Biochemist: The target is a bacterial YkgJ family cysteine cluster protein.

Target sequence: MTKRNPCLTCGACCAHYLVTFYWAEGSDAGGQVPVELTVDIDHSRRAMRGTTDKSCTRCVALDGIVGFAVRCSIFGYRPSLCGEFPASWADGQQHELCDRARLAKGLEPLTPDAWDDEPTNTPELPLAA

Starting minibinder: NHHHLRLSPAQRRLAEEVARALLAARSPEERRRIKERAKERVRREFHDEVARILVRLIDFVPDDEPPALIRDMFRNFIKYFQ

Modelled complex:
Amino acid sequence: MTKRNPCLTCGACCAHYLVTFYWAEGSDAGGQVPVELTVDIDHSRRAMRGTTDKSCTRCVALDGIVGFAVRCSIFGYRPSLCGEFPASWADGQQHELCDRARLAKGLEPLTPDAWDDEPTNTPELPLAA
Amino acid sequence: NHHHLRLSPAQRRLAEEVARALLAARSPEERRRIKERAKERVRREFHDEVARILVRLIDFVPDDEPPALIRDMFRNFIKYFQ
């Protein structure tokens, strides 16, 4: 079965950080990132729309509700940075940038058990803590 | 940022009831019907911002989503607004 992925109920980093990448990753340059979802930021870099506004940061491709349920509308065509971003405990190590984004959204940092598979016959929905 | 909002006891009970119904659905078609009835019930009974977020959460649940993800979605929602 597919391993549990807490990022599917998170999205904090996509709504907190500037998502910038080399301009040639854009679809107009032979790359995969839909260029219409990007903006130029300097001579060599583009950013995902919505991530350049520090007062209201949210990637244009982030669908859903941060902290509860999200999807990337271009998951298979994401900038390389997005696939390389380390979520805390995904590789067995804490990653400060992941933790910092979650805290900024009022969420607790991930713990190692966030990546554990859910038991097949969990008997009831847990009460809020 | 909505961390200042809180669920009333009635809202929490409804969210838990909706989550259990979605988890018990035996098919994507049954889950879709549960989603529509749940959204209608939330809108009818509550009119505040937390209720609007709950409606959006219910709407976001895929009809064929594995139970573990649905459980996490609602657990996180309830924990956030407790």
């Amino acid at each position: 079965m597919t391993k549990r992925n807490p990022c599917l109920t998170c999205g904090a980093c996509c709504a907190h950080y500037l998502v910038t990448f080399y301009w040639a990753e854009g679809s107009d340059a032979g790359g995969q990132v839909p260029v219409e979802l990007t903006v130029d930021i300097d001579h060599s870099r583009r950013a995902m729309r919505g991530t350049t506004d520090k007062s209201c940061t949210r990637c244009v491709a982030l669908d859903g509700i941060v902290g509860f349920a999200v999807r990337c509308s271009i998951f298979g065509y994401r900038p390389s940075l997005c696939g390389e971003f380390p979520a805390s405990w995904a590789d067995g190590q804490q990653h400060e940038l992941c933790d910092r984004a979650r805290l900024a959204k009022g969420l607790e940092p991930l713990t190692p058990d966030a990546w554990d598979d859910e038991p097949t016959n969990t008997p009831e929905l847990p009460l809020a803590a | 940022n909505h961390h200042h909002l809180r669920l009333s006891p009635a809202q929490r009970r409804l969210a838990e009831e909706v989550a259990r119904a979605l988890l018990a659905a035996r098919s994507p078609e049954e889950r879709r019907r549960i989603k529509e009835r749940a959204k209608e019930r939330v809108r009818r009974e509550f009119h505040d911002e937390v209720a609007r977020i709950l409606v959006r959460l219910i709407d976001f649940v895929p009809d064929d989503e594995p139970p573990a993800l649905i459980r996490d979605m609602f657990r996180n929602f309830i924990k956030y607004f407790q």

Structural biologist: All structures and binding changes here are computed rather than measured, and reflect how a prediction rates each variant's interface.

Biochemist: Is predicted binding better after L69Y in the binder, or not?

Structural biologist: Not. It's worse. Binder L69, in helix 4, rests against target L8. Tyrosine keeps that contact, reaches target T9 and hydrogen-bonds to the backbone of target L8 and V70. The added contacts don't explain the decline, though a bulky ring with a polar tip may fit here less comfortably than leucine. The starting design remains the baseline.

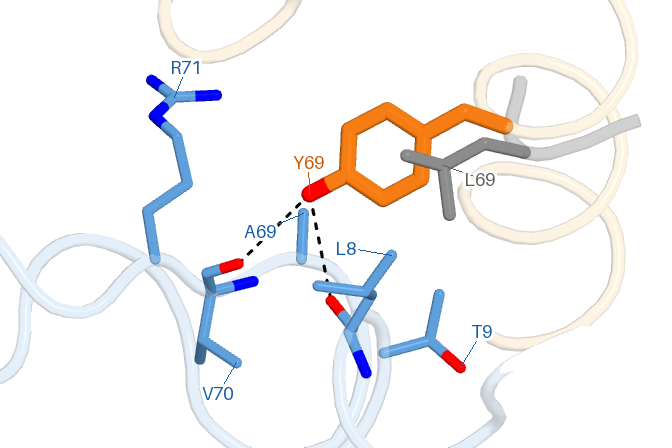
L69Y near target L8, T9 and V70, with the old side chain in gray, the new one in orange and target residues in blue. In every panel, a dashed line is a polar contact in that particular model; the discussion ignores those that don't recur across predictions.

Biochemist: Are H3Q and A68N together expected to be affinity-enhancing or affinity-reducing?

Structural biologist: Expected to be enhancing. In the binder's N-terminal loop, H3 has no lasting contact with the target, whereas glutamine reaches target G106. In helix 4, position 68 trades alanine's contact with target E118 for asparagine's with target T2, and binder R71 loses touch with target T122. The new foothold for the loop may help, but this mutant can't divide the credit. Both substitutions enter the baseline.

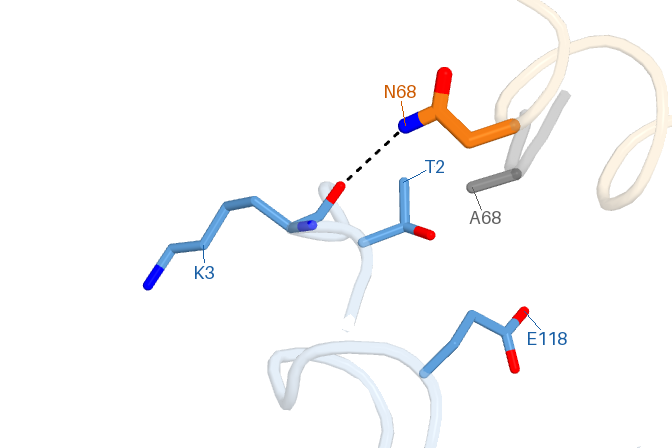
A68N with target T2, K3 and E118.

Biochemist: Would I78P be a step backward for this binder?

Structural biologist: Yes, predicted binding worsens sharply. Binder I78 lies in helix 4 against target L127, a natural hydrophobic pairing. With proline, the binder can't be placed reliably on the target. Proline lacks the backbone NH that a helix needs, so it probably distorts the helix carrying much of the interface. I78 stays.

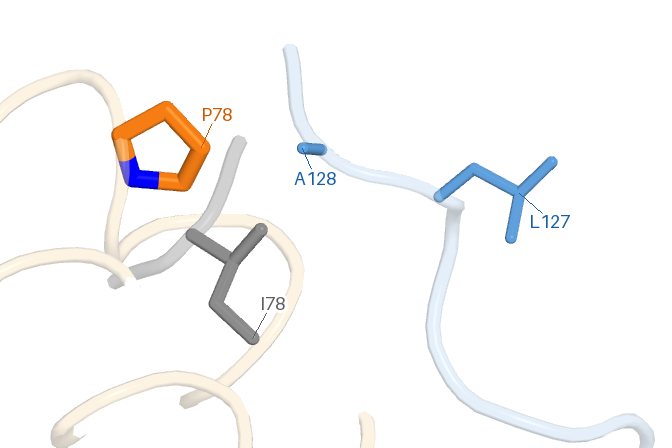
I78P with target L127 and A128.

Biochemist: What would you expect Y80T to do to the strength of binding, if anything?

Structural biologist: Probably weaken it a great deal. Binder Y80, late in helix 4, spans target F68, G106 and L107 and hydrogen-bonds to the backbone of target K105. Threonine retains only F68. Binder Q3 also leaves target G106, although binder R75 picks up target L125. I infer that tyrosine's broad ring and distant hydroxyl bridge parts of the target that threonine can't reach together. The baseline keeps Y80.

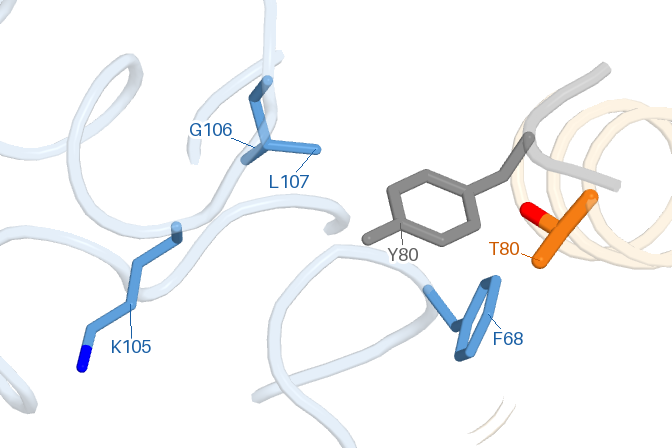
Y80T with target F68, K105, G106 and L107.

Biochemist: Give a verdict on I53V with K79R: tighter, looser, or the same predicted binding?

Structural biologist: Looser. At binder position 53, in helix 3, the smaller valine still meets target F68, as isoleucine does. In helix 4, binder K79 forms a salt bridge with target E108, but arginine finds no stable partner despite having the same charge. Binder R75 also loses target P126, and binder Y80 its hydrogen bond to target K105. Either substitution could be responsible, and neither is kept.

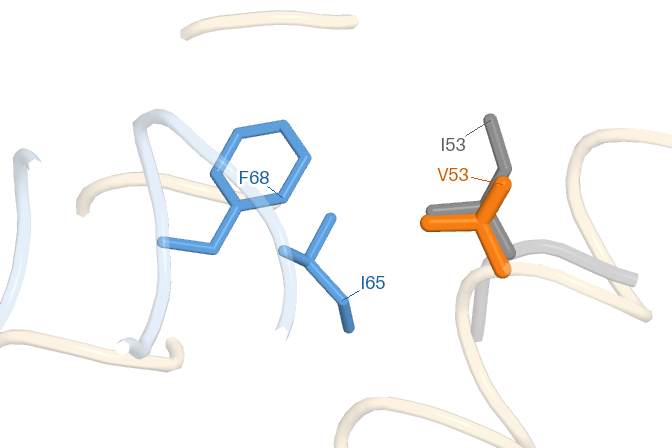
I53V with target I65 and F68.

Biochemist: Is binding predicted to be better after F74V?

Structural biologist: No, far worse. Binder F74, in helix 4, makes no consistent contact with the target, yet the valine mutant has no dependable bound arrangement. Interface contacts can't account for that. The ring may support the binder's own core, and a small, beta-branched valine could both leave a cavity and destabilize the helix. F74 remains.

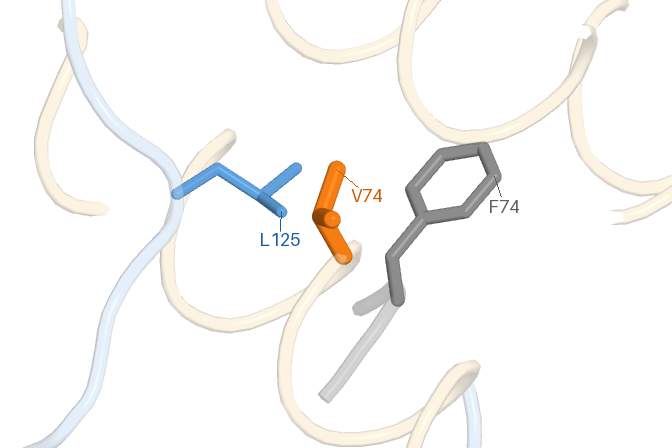
F74V with target L125.

Biochemist: Should Q3S with Q82N be affinity-enhancing or affinity-reducing in the prediction?

Structural biologist: Reducing. Serine at binder position 3 gives up glutamine's contact with target G106. At the binder's C-terminus, Q82 only grazes target A128 and A129, and asparagine grazes just A129. Both side chains get shorter. Lost reach at position 3 is a plausible cause, but it isn't separated from the other change. Both glutamines stay.

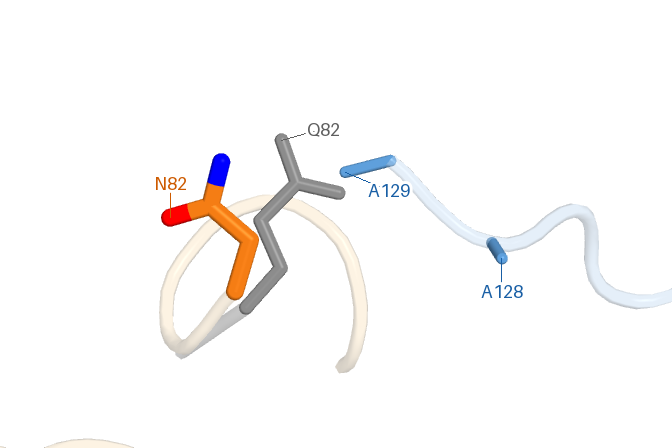
Q82N with target A128 and A129.

Biochemist: Would R12Q set this binder back?

Structural biologist: Yes, predicted binding falls a long way. Binder R12, in helix 1, merely brushes target A128, and glutamine has no persistent contact. The more telling change is in helix 4, where binder R75 loses its salt bridge to target E118 and its contact with target P126. R12 may help hold the target's acidic tail in position indirectly, since its own contact seems too small to explain the effect. We keep it.

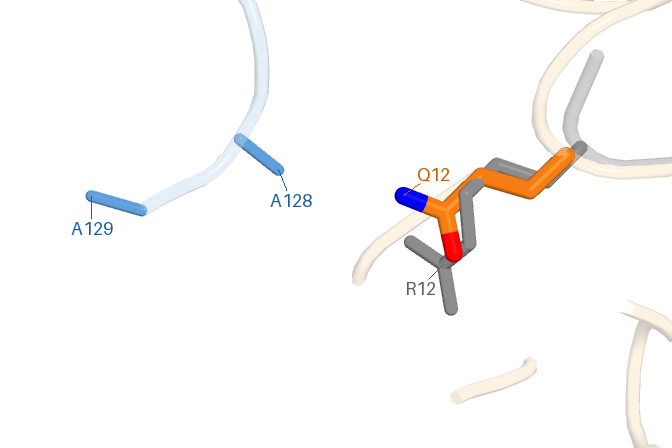
R12Q with target A128 and A129.

Biochemist: How would you expect D72T plus R75F to affect binding strength?

Structural biologist: They probably weaken it severely. These helix 4 residues form a complementary pair: binder D72 makes a salt bridge with target R4, and binder R75 makes one with target E118 while touching target P126. Each also lies near a like charge, but neutralizing both leaves the prediction without a credible complex. The attractions presumably outweigh the repulsions, though I can't say which substitution costs more. The baseline is unchanged.

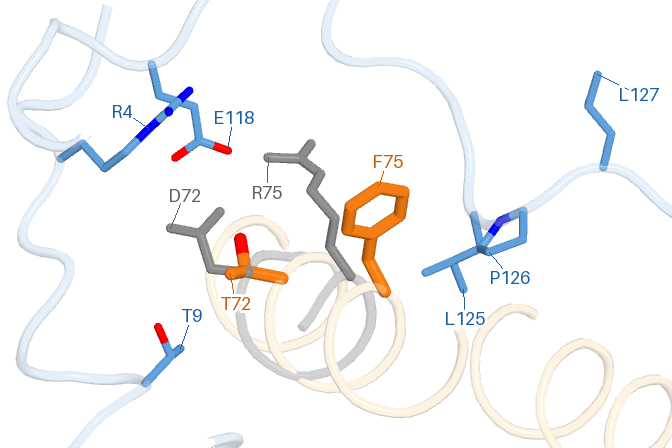
D72T and R75F with target R4, E118 and P126.

Biochemist: Your verdict on K79E: tighter, looser, or the same?

Structural biologist: Looser, as modelled. Binder K79's salt bridge to target E108 disappears, and glutamate makes no regular contact in its place. An acid is a poor partner for another acid. The earlier arginine also missed this bridge, so lysine's shape may matter along with its charge. K79 stays.

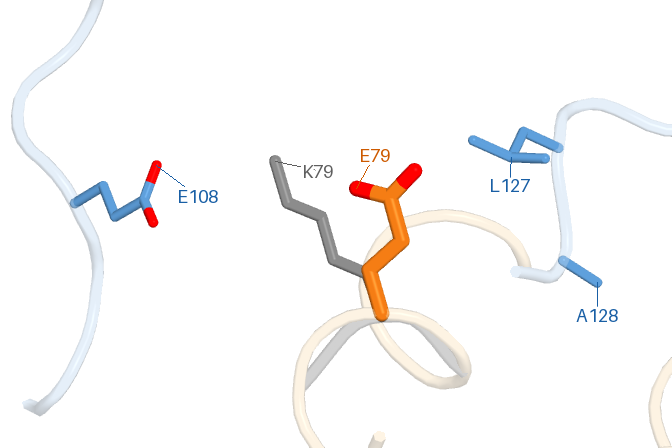
K79E with target E108, L127 and A128.

Biochemist: Is computed binding better after E16M, or not?

Structural biologist: Not better; about unchanged. Binder E16, in helix 1, only skims target L125, and methionine does likewise. A hydrophobic side chain might suit a leucine neighbor, but the contact seems too marginal to matter. The baseline retains E16.

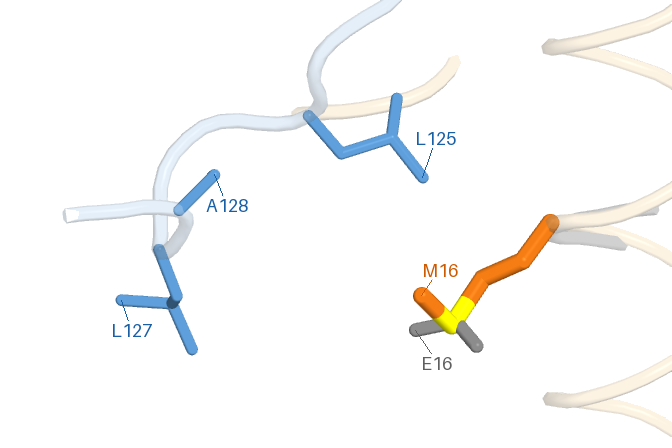
E16M with target L125, L127 and A128.

Biochemist: Is N68D expected to enhance affinity or reduce it?

Structural biologist: Expected to do neither. Binder N68 touches target T2, while aspartate has no settled contact, and binder R75 slips away from target P126. Both contacts therefore look dispensable. That hints that H3Q mattered more in the earlier pair, without proving it. N68 carries on.

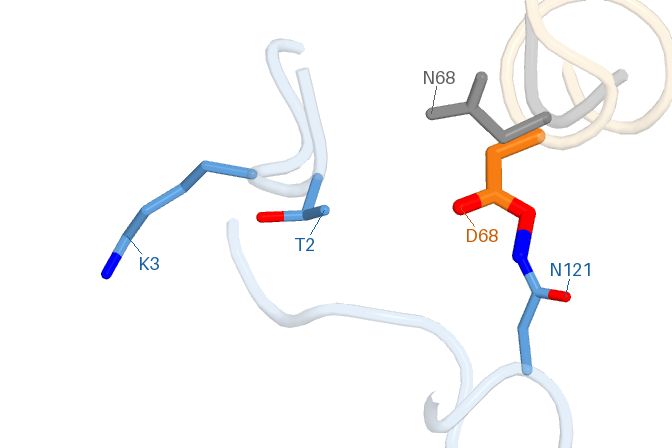
N68D with target T2, K3 and N121.

Biochemist: Would H2Y be a step backward?

Structural biologist: No, a predicted step forward. Binder H2, in the N-terminal loop, has no sustained hold on the target. Tyrosine lies against target I65 and F68 and hydrogen-bonds to the backbone of target V66. Its ring suits that hydrophobic loop, and its hydroxyl can pair with exposed backbone. This apparently outweighs a new close approach between the positive charges of binder R56 and target R58. H2Y joins the baseline.

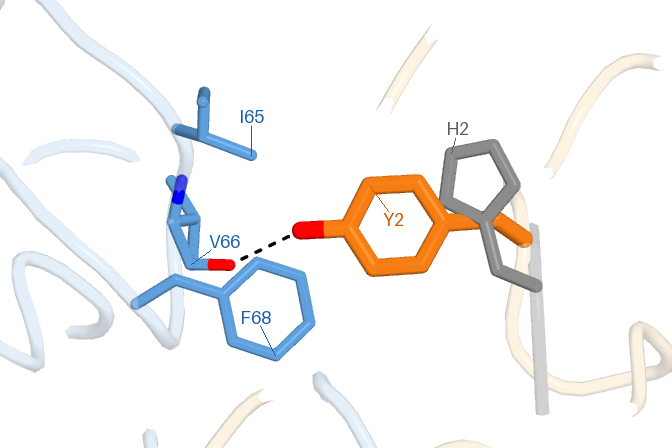
H2Y with target I65, V66 and F68.

Biochemist: Tell me what L57A with Y80R is likely to do to binding.

Structural biologist: Probably weaken it greatly. Binder L57, in helix 3, contacts target I65 and F68, while alanine reaches only F68. Arginine at binder position 80 hydrogen-bonds to the backbone of target V66 and K105 but gives up tyrosine's contacts with target F68, G106 and L107. Binder Y2, I53 and F81 all lose F68 too, although binder M73 gains it. Hydrogen bonds seem a poor exchange for that hydrophobic cluster, but the blame can't be split. Neither substitution is adopted.

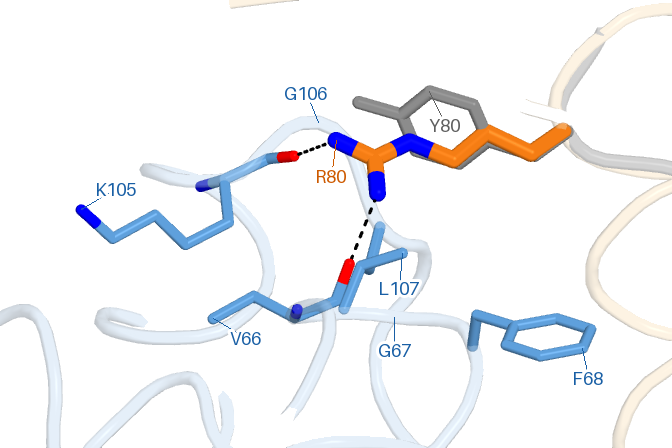
Y80R with target V66, F68, K105, G106 and L107.

Biochemist: And P62R: tighter, looser, or the same in the prediction?

Structural biologist: Tighter. Binder P62, in the loop between helices 3 and 4, has no regular target contact. Arginine lies alongside target R71, which looks unfavorable by charge alone. However, binder E65 now forms a salt bridge with that same target arginine, and binder F60 gains a backbone hydrogen bond to it, while binder L57 loses target F68. Replacing proline may let the loop settle around target R71, with E65 offsetting the repulsion. This mutant becomes the baseline.

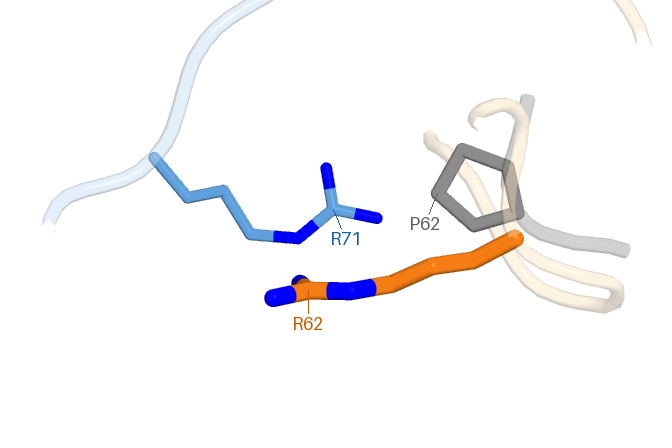
P62R with target R71.

Biochemist: Is predicted binding any better after N76M?

Structural biologist: Not better; much the same. Binder N76, in helix 4, hydrogen-bonds to target T9. Methionine replaces that with nonpolar contacts to target T9 and F68, while binder L57 loses target I65 and binder F60 loses its backbone bond to target R71. Gains and losses plausibly cancel, and N76 stays.

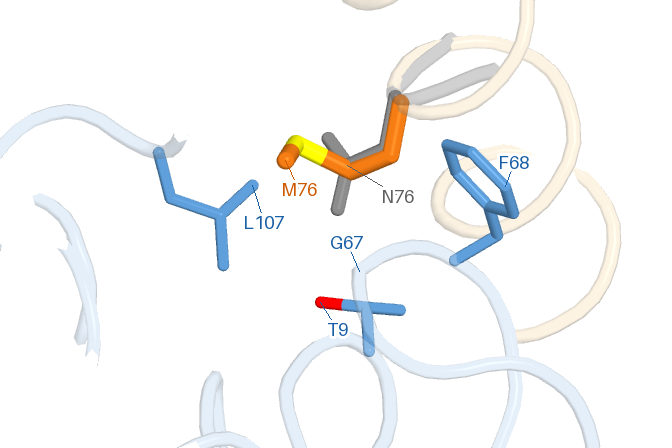
N76M with target T9, G67, F68 and L107.

Biochemist: Which design comes out best overall?

Structural biologist: The one carrying H2Y, H3Q, P62R and A68N. It is predicted to bind far better than the start, with a confidently modelled interface.

Final sequence: NYQHLRLSPAQRRLAEEVARALLAARSPEERRRIKERAKERVRREFHDEVARILVRLIDFVRDDEPPNLIRDMFRNFIKYFQ

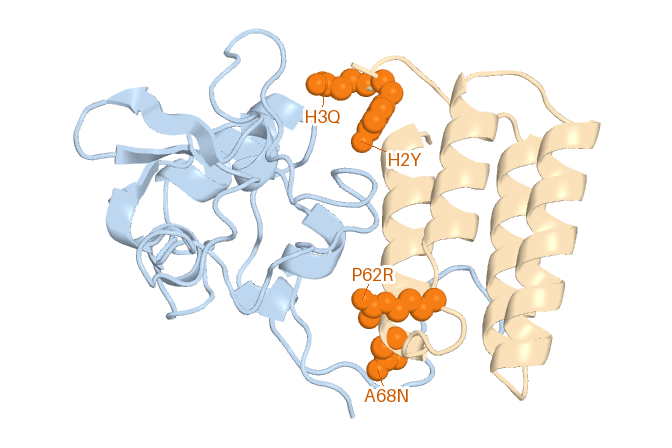
The final complex, with the target in pale blue, the binder in pale orange and side chains that differ from the start as orange spheres.

Biochemist: What does this target want from a binder?

Structural biologist: The predictions favor hydrophobic and aromatic coverage of target I65 and F68, supplied by binder Y2, I53, L57, F77, Y80 and F81. Tyrosine suits positions 2 and 80, where it also bonds to target backbone. Binder Q3 extends the interface to target A104, K105 and G106, and binder F60 lies along the target loop leading to R71. Nonpolar binder L69 and I78 meet target L8 and L127.

Around these, the predictions favor matched charges: binder D72 with target R4, binder R75 with target E118, and binder E65 with target R71, helped by arginine replacing proline at binder position 62. Lysine is preferred at binder position 79, although its bridge to target E108 isn't evident in the final model. Binder positions 16, 68 and 76 tolerate the alternatives tried.

The predictions argue against proline in helix 4, tyrosine at position 69, a small side chain at position 80 and neutralizing the D72 and R75 pair. They also favor keeping binder R12 and F74, whose importance is much greater than their direct contacts suggest.